Side-chain requirements for a minibinder against the psi subunit of Vibrio DNA polymerase III

The chosen site on the psi subunit of Vibrio DNA polymerase III posed a mixed chemical problem. Its largely helical surface set a tryptophan and several aliphatic side chains among lysines, an arginine and polar amides, so a binder had to cover nonpolar surface without stranding charged or hydrogen-bonding groups. Every structure and outcome described here was computed, and none rests on a binding measurement.

The target sequence was: MSNQELTYLDEMGIQAYQLSHPDRLHGYSFEGITLPTECKLLLVSPQLPSGATAKLFENILKTVNLTLNDARHLEPEQLPQLNNHSLDWVWFADCAIQEGLSDKVLHSASLANIDGNQAEKRALWQQIQALK

The 67-residue starting binder was: GESEKERFERLFNGLSKRDREYLKDALKFFKNGIITESEMLNAIRKKLGPLKSEEDAKKFKKYLEAQ

Co-folded model of the target and the binder:
């Protein structure tokens, strides 16, 4: 998935996963959320990365040899609906850690608070170095 | 005598595999804007004690970039 698709997702995409089931208008879907097989990293945060925060997200992914196509975003409230998955990383930004999603867990402030804050970037660097 | 490049190669190859990978990853973090040049140079000086000066650490960073 390209940078253009992530930009599109800023406006409609990842949140559309959350709301795009046809059955939503007529009742509950029991299928839940299934991540694409290429998804190696799940970002869990209250807000979808956009603009400068999407660029920061992309740059951080590059440090672990991932591209935006290898990542998806969910809000914390959506995790109970998440189906079986095979994640290399889960990143909780501006929300509490939830266990059981991956052995490699990153925890930080929001991407907006990390952007322009060198201490927050350094803390994230230390977590990534410890888990590689 | 030993050229600067030969000295840097010897120092780098004398590190453990873990420390070599640490420095390569630090460079990647610097290139992607996650850490500053100062933080990158400090990482070099910490792992390569003989490179104490900022100028020597900068030269070594250029050597790493060329690898």
């Amino acid at each position: 998935m390209s940078n253009q698709e992530l930009t599109y997702l800023d406006e409609m995409g990842i949140q559309a996963y959350q709301l795009s089931h046809p059955d939503r208008l007529h009742g509950y879907s029991f299928e839940g959320i299934t991540l694409p097989t290429e998804c190696k990293l799940l970002l869990v945060s209250p807000q979808l990365p956009s603009g400068a925060t999407a660029k920061l997200f992309e740059n951080i992914l590059k440090t672990v040899n991932l591209t935006l196509n290898d990542a998806r975003h969910l809000e914390p409230e959506q995790l109970p609906q998440l189906n079986n998955h095979s994640l290399d990383w889960v990143w909780f930004a501006d929300c509490a850690i939830q266990e059981g999603l991956s052995d490699k867990v990153l925890h930080s402030a929001s991407l907006a608070n990390i952007d322009g804050n060198q201490a927050e970037k350094r803390a994230l660097w230390q977590q990534i170095q410890a888990l590689k | 005598g030993e050229s600067e490049k030969e000295r840097f190669e010897r120092l780098f190859n004398g590190l453990s595999k873990r420390d070599r990978e640490y420095l390569k990853d630090a460079l990647k973090f610097f290139k992607n804007g996650i850490i500053t040049e100062s933080e990158m140079l400090n990482a070099i000086r910490k792992k390569l004690g003989p490179l104490k000066s900022e100028e020597d650490a900068k030269k070594f960073k250029k050597y790493l970039e060329a690898q």

In binder helix 2, F29 lay against target T63, W125 and I128, while Y22, D25, K28 and N32 met the surrounding polar residues. The following loop presented I34, I35 and T36, and E39 in helix 3 paired with target R122. Each step edited the best design so far, called the template, and was compared with it. All edited positions belong to the binder.

The first step, G49P, was computed to be essentially neutral. Neither the flexible glycine nor the rigid proline made steady contact with the target from this loop, and the glycine was retained.

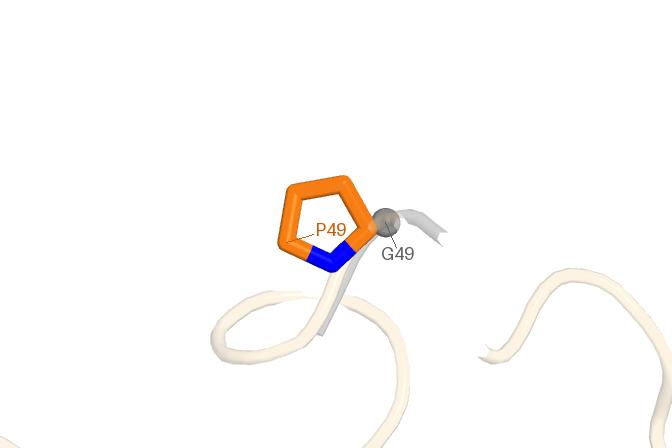
G49P is shown with no target residue close enough to draw; close-ups show old side chains in gray, new ones in orange and target residues in blue. In every panel, a dashed line is a polar contact in that particular model; the description keeps to bonds found in a majority of the models.

F8A/E39D was computed to be favorable and became the template. Position 8, in helix 1, had no steady target contact before or after. At position 39, the shorter aspartate kept the salt bridge and packing with target R122 but gave up a hydrogen bond to target Q118. This step alone could not apportion the gain.

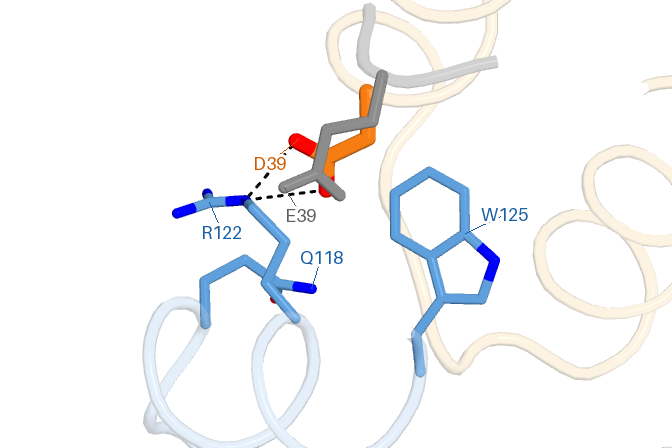
E39D is shown with target Q118, R122 and W125.

For F29L/N32Y, the computed effect was strongly unfavorable, and the binder could no longer be placed reliably. Leucine removed the ring that had spanned target T63, W125 and I128, while tyrosine added bulk beside target N59 and K62. Either edit could have been responsible.

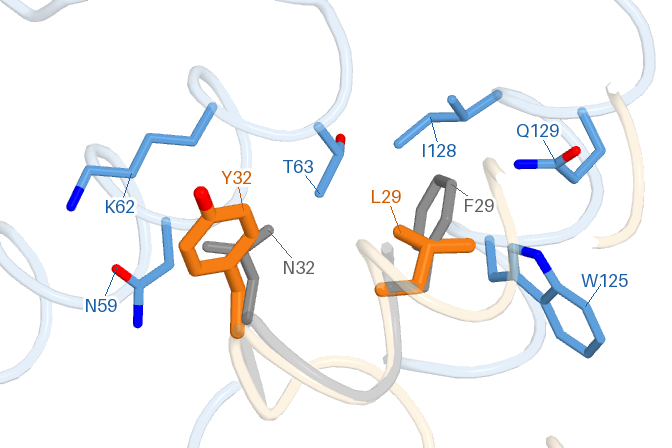
F29L/N32Y is shown with target N59, K62, T63, W125, I128 and Q129.

The reversion D39E was computed to be unfavorable. Glutamate regained the hydrogen bond to target Q118 and kept the salt bridge to R122, though it no longer packed against that arginine. This isolated a preference for aspartate, perhaps because a shorter side chain loses less freedom in forming the same ion pair.

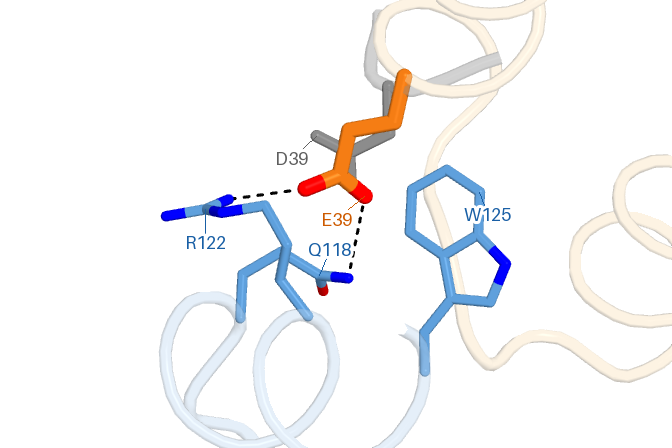
D39E is shown with target Q118, R122 and W125.

A26F/F29W/N32D/I35L came out as strongly unfavorable in the computation, with no dependable binding mode. Binder A26 had only grazed target W125, which F29 and I35 also touched. Two larger rings and a differently branched side chain may have crowded that tryptophan, although the new charge at position 32 could also have contributed.

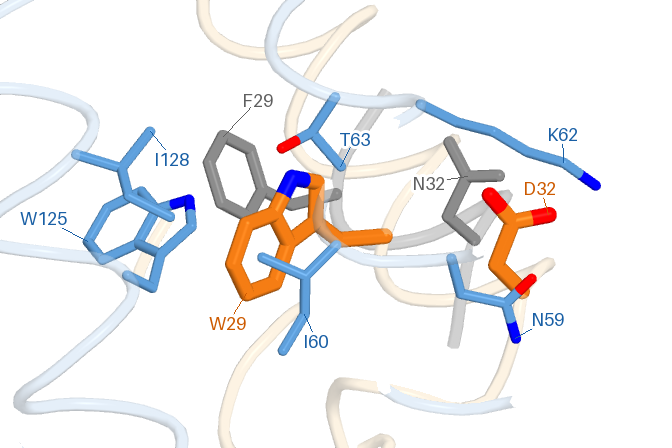
F29W/N32D is shown with target N59, I60, K62, T63, W125 and I128.

The next step, A26Y/F29Q/I34T/D39E, was computed to be highly unfavorable and left the binder's position uncertain. Binder I34 had packed against target N59 and I60, with a backbone hydrogen bond to Q118. Polar replacements there and at F29 plausibly eroded the nonpolar contact, and they came with added bulk at 26 and the glutamate already disfavored at 39.

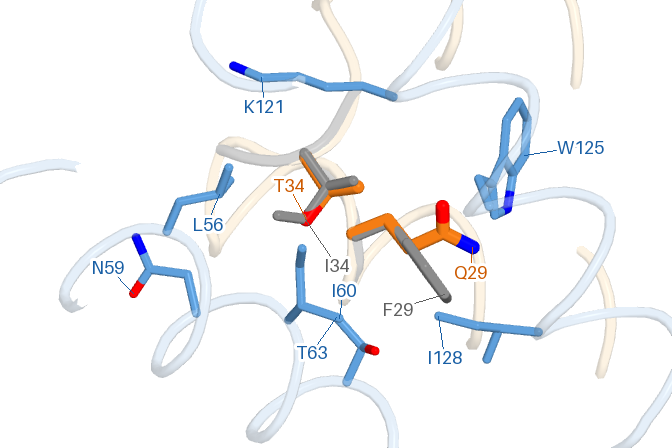
I34T/F29Q, laid onto the template's pose, is shown with target L56, N59, I60, T63, K121, W125 and I128.

The single edit I35T was computed to be strongly unfavorable. Threonine still touched target W125, and binder Y22 gained a backbone hydrogen bond to target Q129, but the one between binder I34 and target Q118 disappeared. A smaller, more polar side chain probably seated the loop less well against the tryptophan.

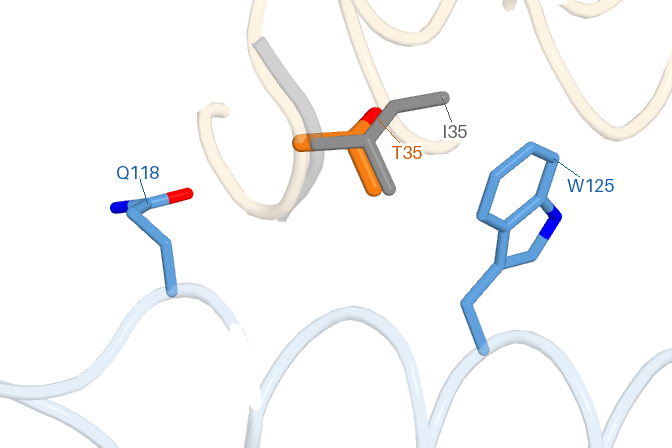
I35T is shown with target Q118 and W125.

With D25W, the computed outcome was very unfavorable, and no trustworthy complex emerged. The helix 2 aspartate had packed against target K132 and formed a salt bridge with it. Tryptophan could not supply that charge and may also have been too large.

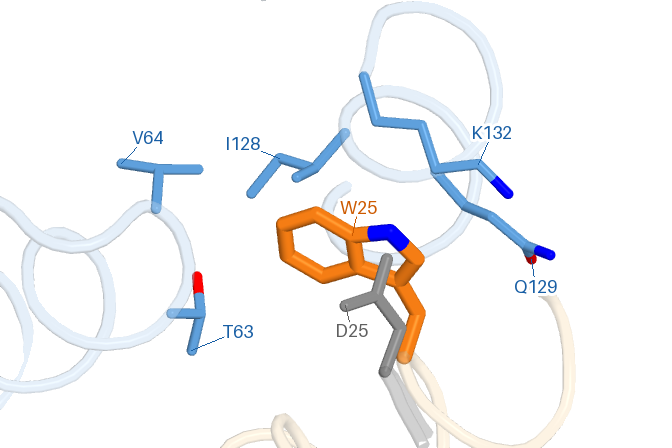
D25W is shown with target T63, V64, I128, Q129 and K132.

F29V/D39Y was computed to be unfavorable by a wide margin, with the docking left unresolved. Valine offered much less surface to target T63, W125 and I128, and tyrosine removed the charge opposite target R122. The two losses could not be separated.

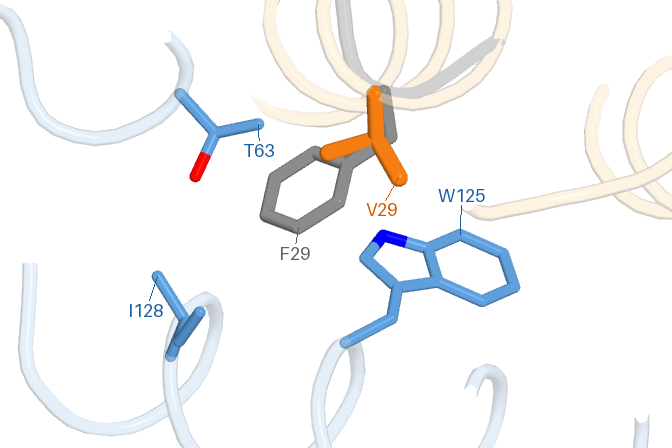
F29V, laid onto the template's pose, is shown with target T63, W125 and I128.

At the end of helix 2, N32F was computed to be favorable and was carried forward. Asparagine had touched target N59 and K62, whereas phenylalanine packed against K62 alone, presumably along the lysine's hydrocarbon stem. Binder Y22 gained hydrogen bonds to target Q126 and Q129, and F29 reached Q129, while binder K28 left target T63. The ring may therefore have helped by reseating the helix.

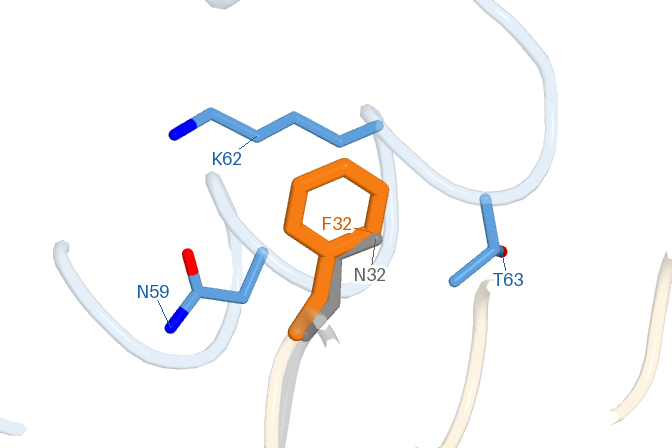
N32F is shown with target N59, K62 and T63.

I35V, which removed one methylene group, was computed to be strongly unfavorable. Valine remained against target W125, but both new Y22 hydrogen bonds and the contact of F29 with target Q129 were lost. Since valine, like threonine, is shorter than isoleucine, reach seemed to matter here even without a change in polarity.

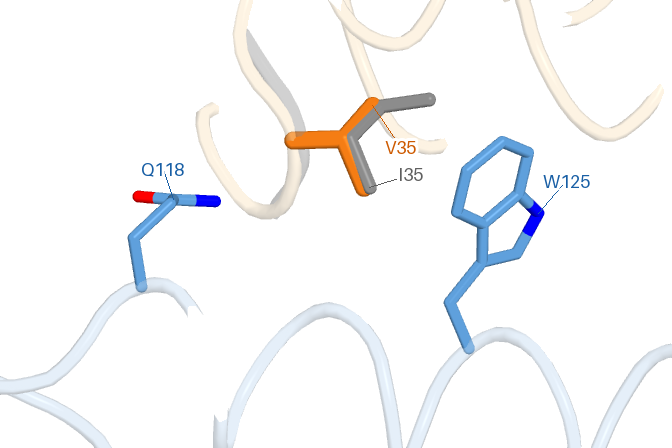
I35V is shown with target Q118 and W125.

The computed effect of A26S was markedly unfavorable, and no reliable pose was obtained. Alanine packed against target W125 in this template, and serine added only a hydroxyl. That group may have lacked a partner in this setting, but the contacts did not explain so large an effect.

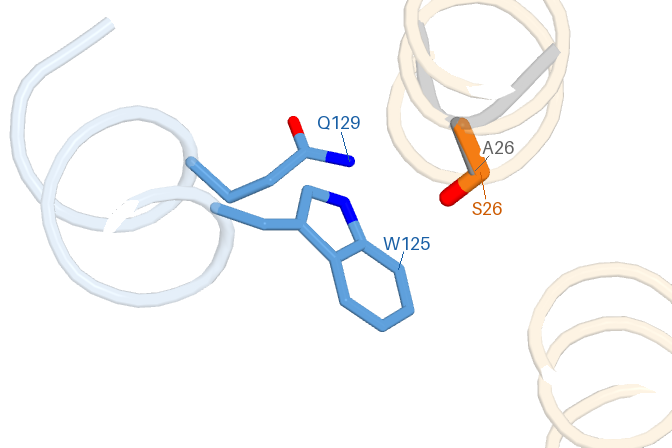
A26S, laid onto the template's pose, is shown with target W125 and Q129.

D25A/K28A/I34V/A43Q was computed to be highly unfavorable, leaving the complex ill defined. The alanines removed the groups that had formed the salt bridge to target K132 and a hydrogen bond to target N65. Valine shortened the side chain facing target N59 and I60, and glutamine enlarged a helix 3 residue lying against target W125. Any relief of repulsion between binder K28 and target K132 was evidently insufficient.

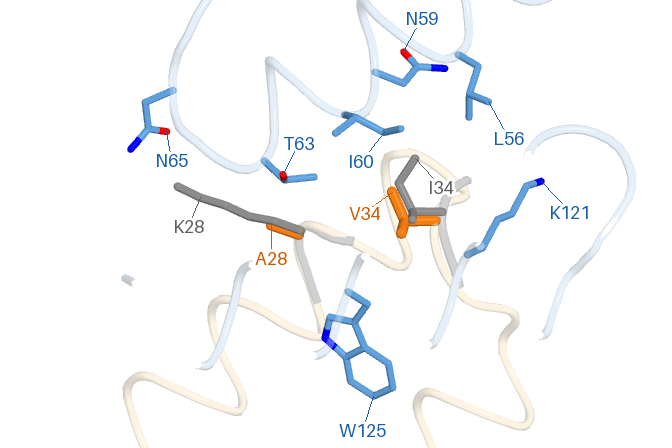
I34V/K28A, laid onto the template's pose, is shown with target L56, N59, I60, T63, N65, K121 and W125.

For D25E/A26F/F29Q/F32E, the result was computed to be very unfavorable, without a credible placement. Position 25 kept its charge, but the rings facing target W125 and K62 became polar side chains, and position 26 grew much larger. The potential for a new ion pair with K62 did not rescue the combination.

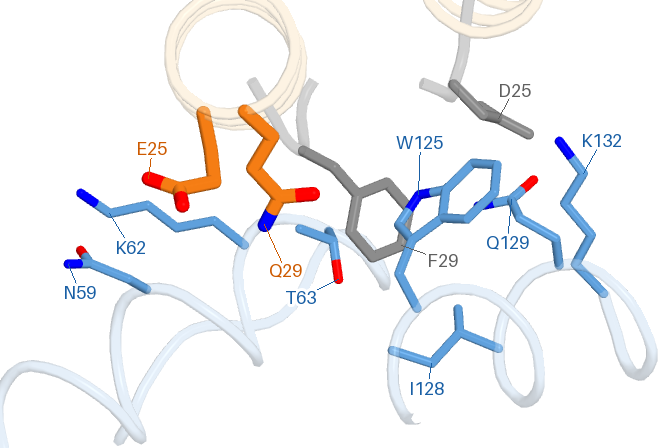
F29Q/D25E is shown with target N59, K62, T63, W125, I128, Q129 and K132.

A26R/F29M/I34V/D39V was computed to be strongly unfavorable and gave no settled orientation. Methionine and valine kept positions 29 and 34 nonpolar but altered their shapes. Meanwhile, the acid paired with target R122 was removed and an arginine was introduced beside W125, on an already basic surface.

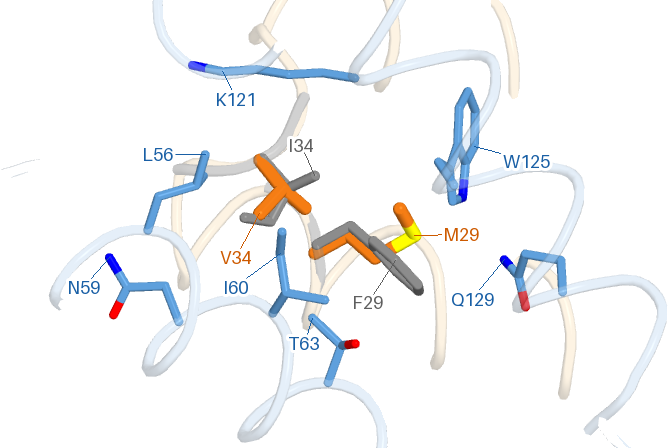
I34V/F29M, laid onto the template's pose, is shown with target L56, N59, I60, T63, K121, W125 and Q129.

E21Q/A26S/F32Y/N42Q was computed to be favorable and replaced the template. Positions 21 and 42 had no steady target contact before or after. S26 packed against target W125 and hydrogen-bonded to both W125 and Q129, and Y32 touched target N59 as well as K62. Binder D39 gained contact with W125, while Y22 lost its bond to target Q126. Because A26S alone had been strongly unfavorable, the accompanying edits may have let its hydroxyl find partners, but no single edit could be credited.

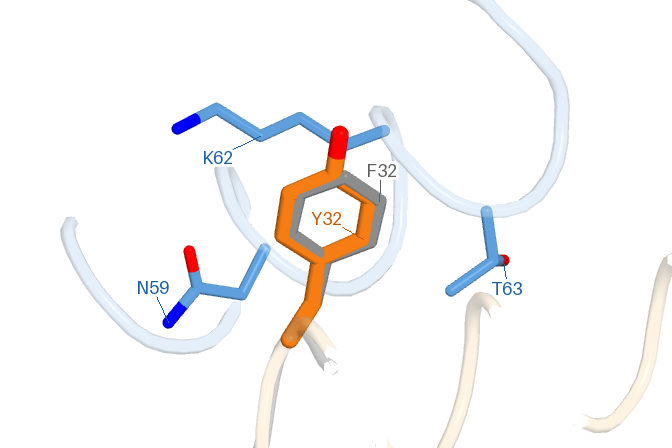
F32Y is shown with target N59, K62 and T63.

F29L/I35K/D39Q/A43V was computed to be severely unfavorable, and the binder's placement became unreliable. All four original residues had touched target W125. The edits removed a ring, introduced a positive charge and added branching around that tryptophan, while neutralizing the partner of target R122.

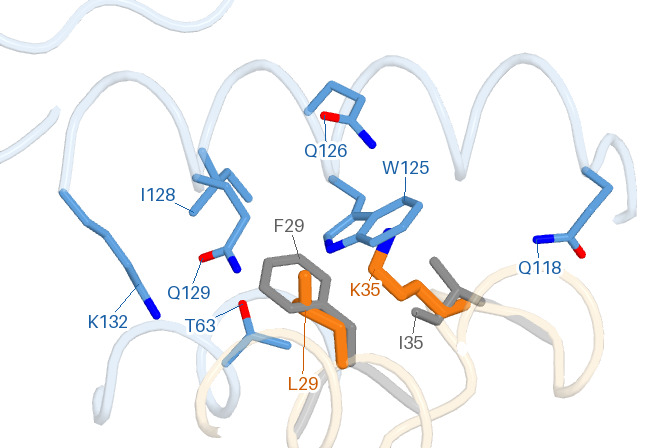
F29L/I35K, laid onto the template's pose, is shown with target T63, Q118, W125, Q126, I128, Q129 and K132.

The best design overall carried F8A/E21Q/A26S/N32Y/E39D/N42Q. It was computed to be far more favorable than the start, with a confidently predicted interface.

Its sequence was: GESEKERAERLFNGLSKRDRQYLKDSLKFFKYGIITESDMLQAIRKKLGPLKSEEDAKKFKKYLEAQ

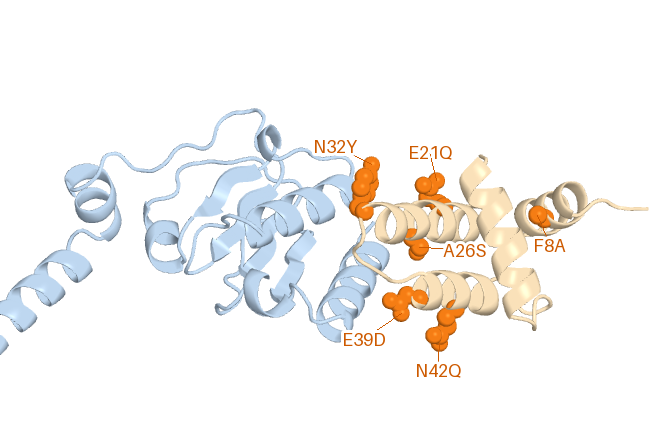
The final complex is shown with the target in pale blue, the binder in pale orange and side chains differing from the start as orange spheres.

Taken together, the predictions favored a close fit around target W125, supplied by binder positions 26, 29, 35, 39 and 43. They favored isoleucine at 35, where both shorter replacements were costly. Every improved design retained F29, I34 and A43, although these were only ever changed alongside other residues. Position 26 appeared to need a small side chain, with serine accepted only in combination.

Around this center, the predictions favored an aromatic ring at 32 against target K62, an acid at 25 facing K132, and aspartate over glutamate at 39 facing R122. Binder Y22, K28 and the I34 backbone added hydrogen bonds to target Q129, N65 and Q118, respectively. The changes to avoid, on this predicted evidence, were shortening I35, crowding W125, replacing the ring at 29 and removing either salt bridge.